User: How can a nanobody grip a surface where acidic side chains lie beside oily, aromatic ones? The target is probable cystatin-15 from Bovinae.

Target sequence: MFWKLPLLLGLLALGPHVCSWMFEDIGKTGQEFSMCVEFAIHHFNEHQPDENAYKLLWVRRSQHKKFSLTYLMDLHLGRTICKKHDEDIDNCPLQEGPEGKKVNCTFIVDSRPLYTKFTLLNSTCQQI

Starting nanobody: EVQLVESGGGLVQAGGSLRLSCVASGIINKYYLLAWYRQPPGNERDWVATIFIKYTLYADSVKGRFTVSRDNAKNTLYLQMNSLEPEDTATYYCWDYFRRIWGQGTLVTVSS

Structure prediction before any mutation:
């Protein structure tokens, strides 16, 4: 009796919580993934208190949720000398010295069909 | 606080061309996700085109006929519409995704 209960509860617990196994590794250069990355970085810059813009240094991890338009990305971002509303942050030099902050962020972004809406589902950042 | 104002709508014959403008009162550089939508009479608002960073995207119904572009110096979004069809008749709206603001719309009427 008691041993069958863990099996049934295990099935019920796994059923509603589709685990991270549904994320598959993807290339870093696909258009839809790249748009999600740029969306996430813009959202980060608009919502963090630092007036200086952060830019992408490199993609640490890139994944796609199977059968959906949901993307997971681990990004390494660096603080630049430019402001977050400047026109060309991509070419802006990194801030040097102790104020040259770096952050690692994990973003989960849902890209609705036809690129009509992006939704940031999760955002977790740690300063390095 | 940022406002979007569309202009350039009007009456045009089928097969004709029209250019819509959307002027923003604030910055709309390449880092802003900007879009054109249209609302045909008695219907829901439909996506038309998007411009973001280097990417331009089009609804299948307008691909090859419409071109979205941006002039950062003028804070202006454009929609060039060619080979217009009566089915393109709608009120056209610009959309700034990050600011969550719509323009007031500009009416395009395409007659047979």
């Amino acid at each position: 009796m008691f041993w069958k209960l863990p099996l049934l509860l295990g099935l019920l617990a796994l059923g509603p919580h589709v685990c991270s196994w549904m994320f598959e590794d993807i290339g870093k250069t696909g258009q839809e993934f790249s748009m999600c990355v740029e969306f996430a970085i813009h959202h980060f810059n608009e919502h963090q208190p630092d007036e200086n813009a952060y830019k992408l240094l490199w993609v640490r991890r890139s994944q796609h949720k199977k059968f959906s338009l949901t993307y997971l990305m681990d990004l390494h971002l660096g603080r630049t000398i430019c402001k977050k509303h400047d026109e060309d942050i991509d070419n802006c030099p990194l801030q040097e010295g102790p104020e040259g902050k770096k952050v690692n962020c994990t973003f989960i972004v849902d890209s609705r069909p036809l690129y009509t809406k992006f939704t940031l589902l999760n955002s977790t950042c740690q300063q390095i | 606080e940022v406002q979007l104002v569309e202009s350039g709508g009007g009456l045009v014959q089928a097969g004709g061309s029209l250019r819509l403008s959307c002027v923003a009162s604030g910055i709309i550089n390449k880092y802003y996700l900007l879009a054109w939508y249209r609302q045909p009479p008695g219907n829901e608002r439909d996506w038309v085109a998007t411009i973001f960073i280097k990417y331009t995207l089009y609804a299948d119904s307008v691909k090859g006929r419409f071109t979205v572009s941006r002039d950062n110096a003028k804070n202006t979004l454009y929609l060039q519409m060619n080979s217009l069809e009566p089915e393109d008749t709608a009120t056209y709206y610009c959309w700034d995704y990050f600011r969550r603001i719509w323009g007031q719309g500009t009416l395009v009427t395409v007659s047979s």

Advisor: It has to cover nonpolar surface while leaving nearby charges water or polar partners. All structures and outcomes here are computed, so experiments might disagree. Each round makes swaps in the binder and is compared with the parent, the best design so far.

User: Good or bad for binding: N29D with I53G?

Advisor: Very bad, by prediction. In the parent, N29 hydrogen-bonds to the target's D86 backbone and touches its E87, while I53 rests on target E38. The variant has no reliable pose. Repulsion between the new aspartate and those acidic loop residues is one possible cause.

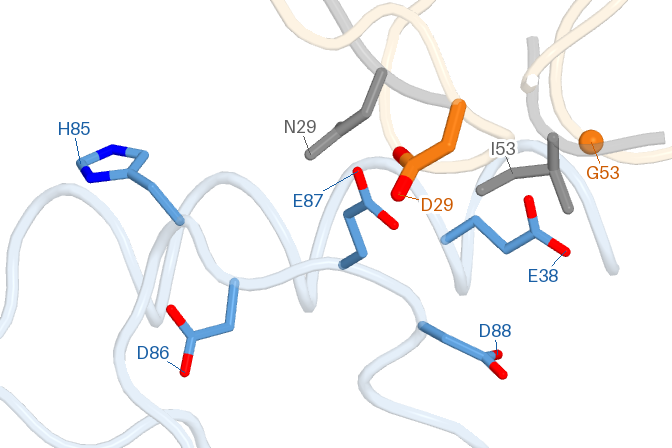
N29D and I53G near target E38, D86 and E87, with old side chains gray, new ones orange and target residues blue. Dashes in these pictures mark polar contacts in a single prediction; the text counts only contacts that most of the models share.

User: Consider Y32W, F52Y and Y97L. Do they raise, lower or preserve binding?

Advisor: They sharply lower predicted binding. The three original rings cover target M35, E38, F39 and H42, and Y97 hydrogen-bonds to the target's F118 backbone. With no trustworthy new pose, the blame cannot be divided.

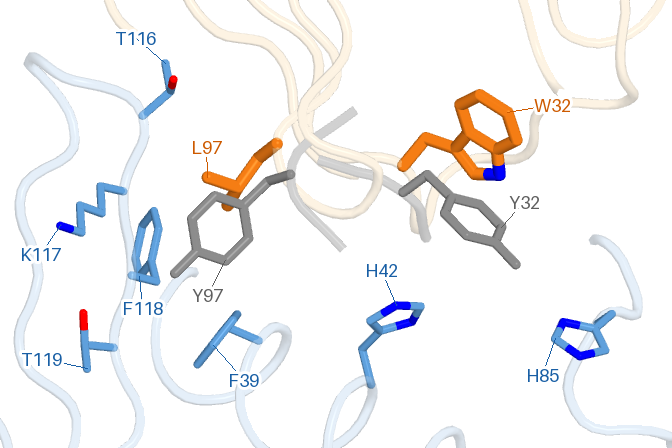
Y97L and Y32W beside target F39, H42 and F118.

User: What's the binding verdict on Y31D, Y32S and I53G?

Advisor: Favorable: stronger predicted binding, making this the parent. Position 31 gives up hydrogen bonds to target I89 and D90 and lies against target H42. S32 has no lasting contact, and G53 only grazes target E38. Meanwhile, binder Y37, W47 and T50 gain contacts with target T116, P113 and M35, respectively. Smaller side chains may let the nanobody settle differently.

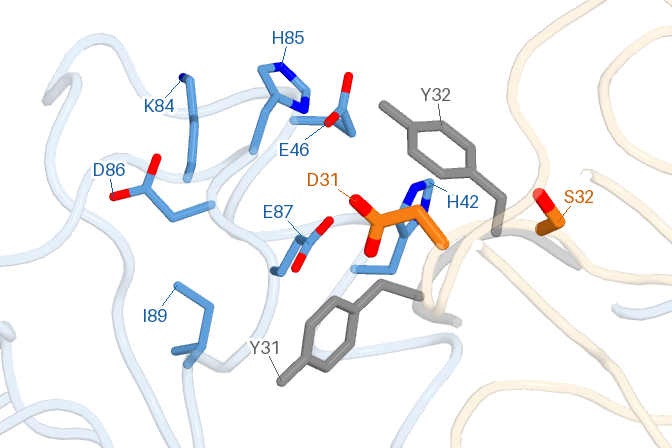
Y31D and Y32S near target H42, E46 and I89.

User: Is F52L with T56H expected to keep, gain or lose binding?

Advisor: Likely to lose binding. Position 56 keeps its backbone hydrogen bond to target Q31. L52 still meets target M35, E38 and F39, but misses target H42, which the parent's F52 reaches. That lost reach may explain the decline.

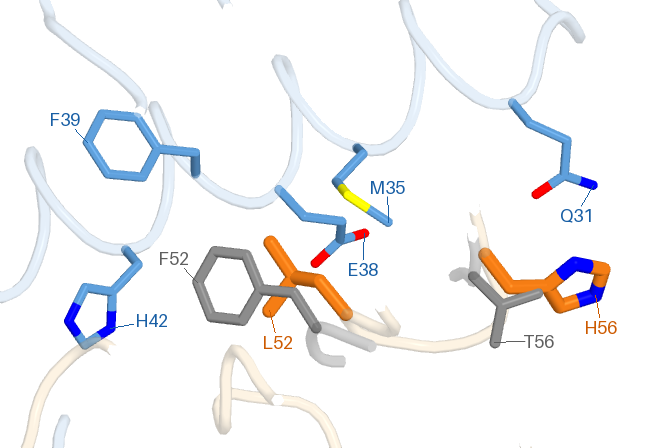
F52L and T56H with target Q31, M35, F39 and H42.

User: Good or bad: F52H with F98I?

Advisor: Very bad, as modelled. Both phenylalanines press against target F39 and H42, and the variant cannot be placed reliably. Polar histidine may suit this patch poorly, though neither swap is tested alone.

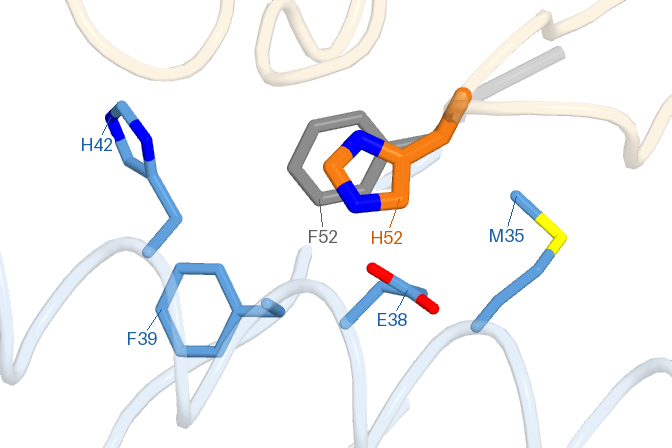
F52H among target M35, E38, F39 and H42.

User: Consider F52H with F98W instead. What happens to binding?

Advisor: It is again predicted to fall steeply, with no dependable pose. Keeping a ring at 98 brings no rescue, which casts suspicion on the shared F52H.

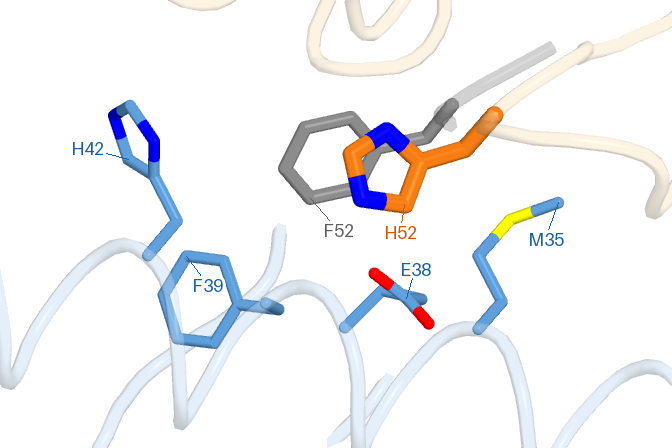
F52H facing target M35, E38, F39 and H42.

User: What's the verdict on D31S, L57R and W95E?

Advisor: Unfavorable: much weaker predicted binding. R57 forms a salt bridge with target E32, but S31 lets go of target H42. Target T116 loses contact with binder positions 95 and 35 and its hydrogen bonds to binder Y37, though binder T50 now reaches it. The disruption around that threonine plausibly outweighs the new charge pair.

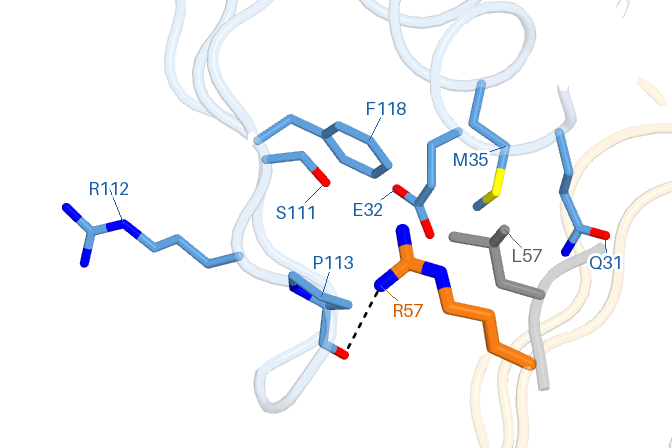
L57R beside target E32, M35 and P113.

User: Should D31E, F52E and Y55W keep, gain or lose binding?

Advisor: Likely to lose a great deal. The parent's residues lie along the target helix from S34 to H42, and their replacements' contacts are uncertain. Glutamate at 52 would put a negative charge near target E38, probably a poor match.

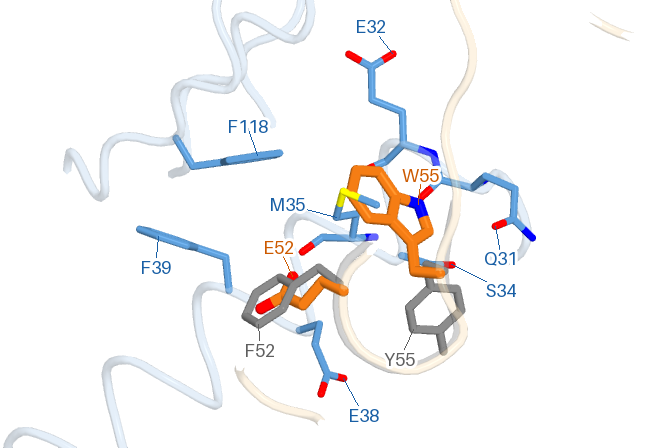
F52E and Y55W laid onto the parent's pose, near target S34, M35, E38 and F39.

User: Good or bad: K30M, L33V and F52K?

Advisor: Very bad in the prediction, with no convincing pose. In the parent, K30 touches target E87 and L33 touches target F118. Lysine at 52 might seem to complement target E38, but it cannot offer phenylalanine's flat face. Any of the three could contribute.

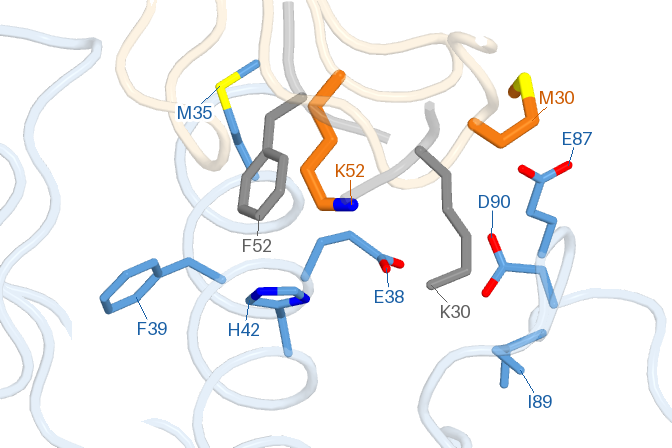
F52K and K30M near target E38, F39 and E87.

User: Consider F52W with F98I. Is binding raised, lowered or preserved?

Advisor: Greatly lowered, by prediction. Both rings that meet target F39 and H42 are replaced, and no clear pose emerges. Tryptophan may be too bulky at 52, although F98I clouds that reading.

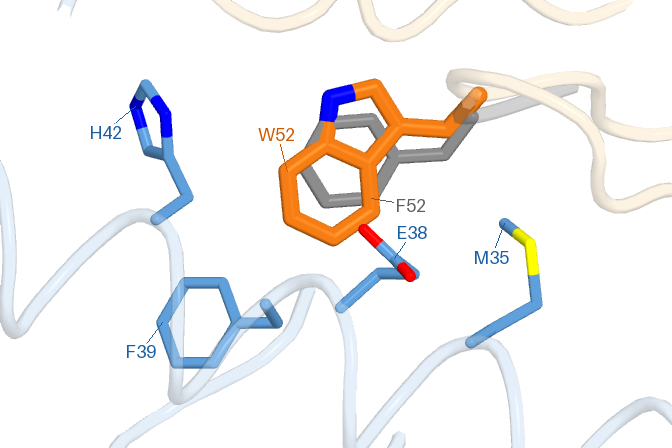
F52W with target M35, E38, F39 and H42.

User: What's the verdict on T50K, W95T and F98W?

Advisor: Unfavorable: far weaker computed binding. The parent's T50 touches target M35, W95 covers target T116, and F98 meets target F39 and H42. Burying a lysine or shrinking W95 could be costly, but the pose is too uncertain to tell.

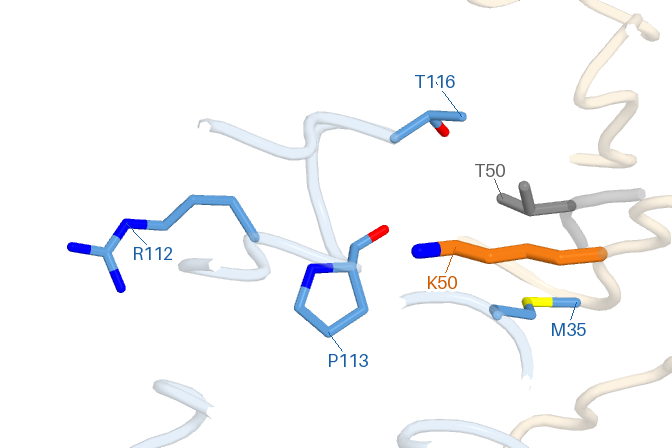
T50K near target M35, P113 and T116.

User: Would Y55S with Y97L keep, gain or lose binding?

Advisor: Likely to keep it, and the parent stays. S55 leaves target E38 but still touches the target's M35 and hydrogen-bonds to its S34 backbone. L97 holds target T116 while losing target K117 and F118. New hydrogen bonds from binder K30 and D31 may compensate.

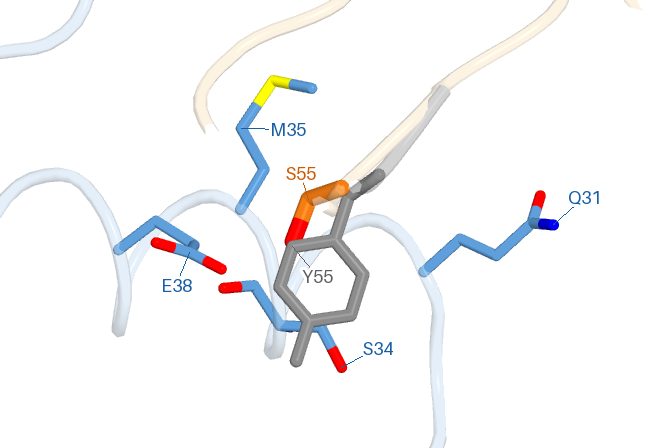
Y55S beside target S34, M35 and E38.

User: Good or bad: D31L, T50N and L57N?

Advisor: Very bad, as computed, and without a reliable pose. In the parent, D31 touches target H42, while T50 and L57 both meet target M35. Two polar amides may make poor neighbors for that methionine.

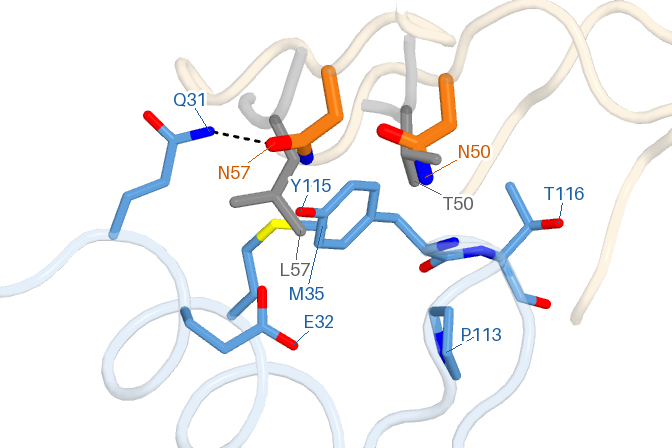
L57N and T50N near target E32, M35 and P113.

User: Consider Y55S with F98S. Does it raise, lower or preserve binding?

Advisor: It raises predicted binding, and both swaps carry forward. S55 retains only target M35, and S98 releases target F39 and H42. Binder K30 gains hydrogen bonds to the target's K84 and D86 backbone, and through its own backbone to target E87. That loop grip may help, but the contacts at the swapped positions do not explain the gain.

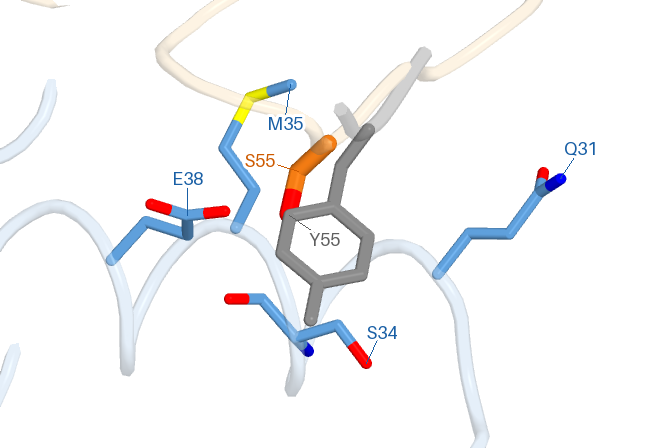
Y55S with target Q31, S34, M35 and E38.

User: What's the verdict on S55A with Y97K?

Advisor: Favorable: stronger modelled binding, so this becomes the parent. A55 keeps target M35 and adds target E38. K97 stays on target T116 but leaves target K117, and binder Y37 gains contact with target L114. A small nonpolar group may suit the helix surface, though neither swap can claim sole credit.

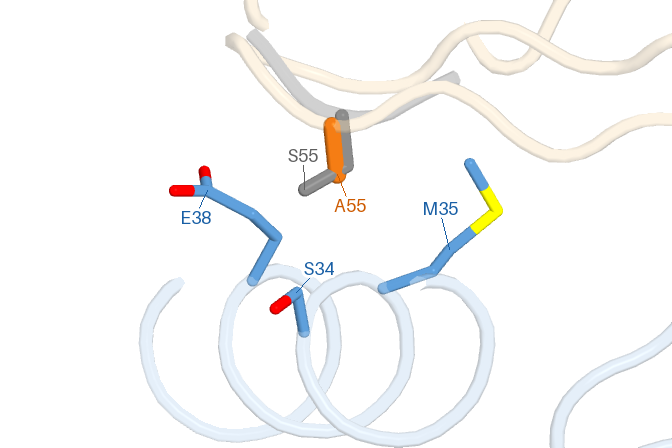
S55A beside target S34, M35 and E38.

User: Are F52E, Y58F and W95R expected to keep, gain or lose binding?

Advisor: Likely to lose heavily, with no credible pose. Y58 only brushes target Q31 in the parent. The likelier trouble is putting charges where F52 covers the target's helix and W95 covers its T116.

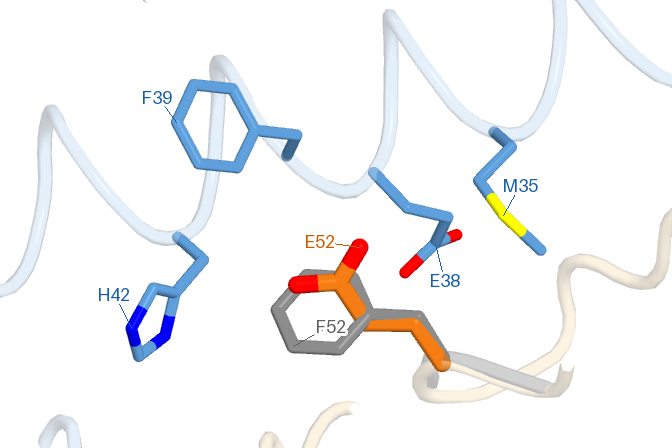
F52E laid onto the parent's pose, with target M35, E38, F39 and H42.

User: Which design comes out best overall?

Advisor: The one carrying Y31D, Y32S, I53G, Y55A, Y97K and F98S. It is predicted to bind far better than the start, with a confidently modelled interface.

Final sequence: EVQLVESGGGLVQAGGSLRLSCVASGIINKDSLLAWYRQPPGNERDWVATIFGKATLYADSVKGRFTVSRDNAKNTLYLQMNSLEPEDTATYYCWDKSRRIWGQGTLVTVSS

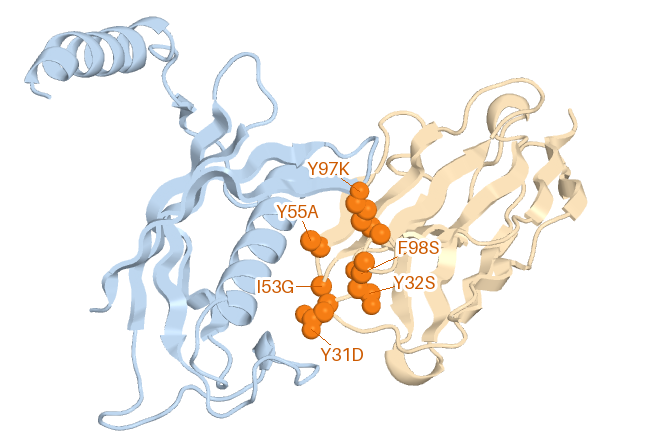
The whole final complex, with the target pale blue, the binder pale orange and side chains that differ from the start as orange spheres.

User: What does this target want from a binder?

Advisor: On the target's helix, the predictions favor phenylalanine at binder position 52, spanning target M35, E38, F39 and H42. Every variant replacing it fares worse, even with another ring, though always alongside other swaps. Binder T50, A55 and L57 surround target M35 with uncharged side chains.

Along target P113 to F118, they favor nonpolar and aromatic cover from binder L33, A35, Y37, W47 and W95, with Y37 and W47 also supplying hydrogen bonds. Lysines suit the acidic areas: binder K30 holds the backbone of target K84 and D86, and binder K54 forms salt bridges with target E38 and D90. Binder D31 hydrogen-bonds to target H42, despite a like charge nearby on target E46.

The predictions also favor combinations with smaller residues at binder positions 31, 32, 53, 55 and 98, and position 97 needs no ring. They disfavor combinations that replace F52 or W95, put charges or amides beside target M35, or add an acid at binder position 29 next to the target's acidic loop.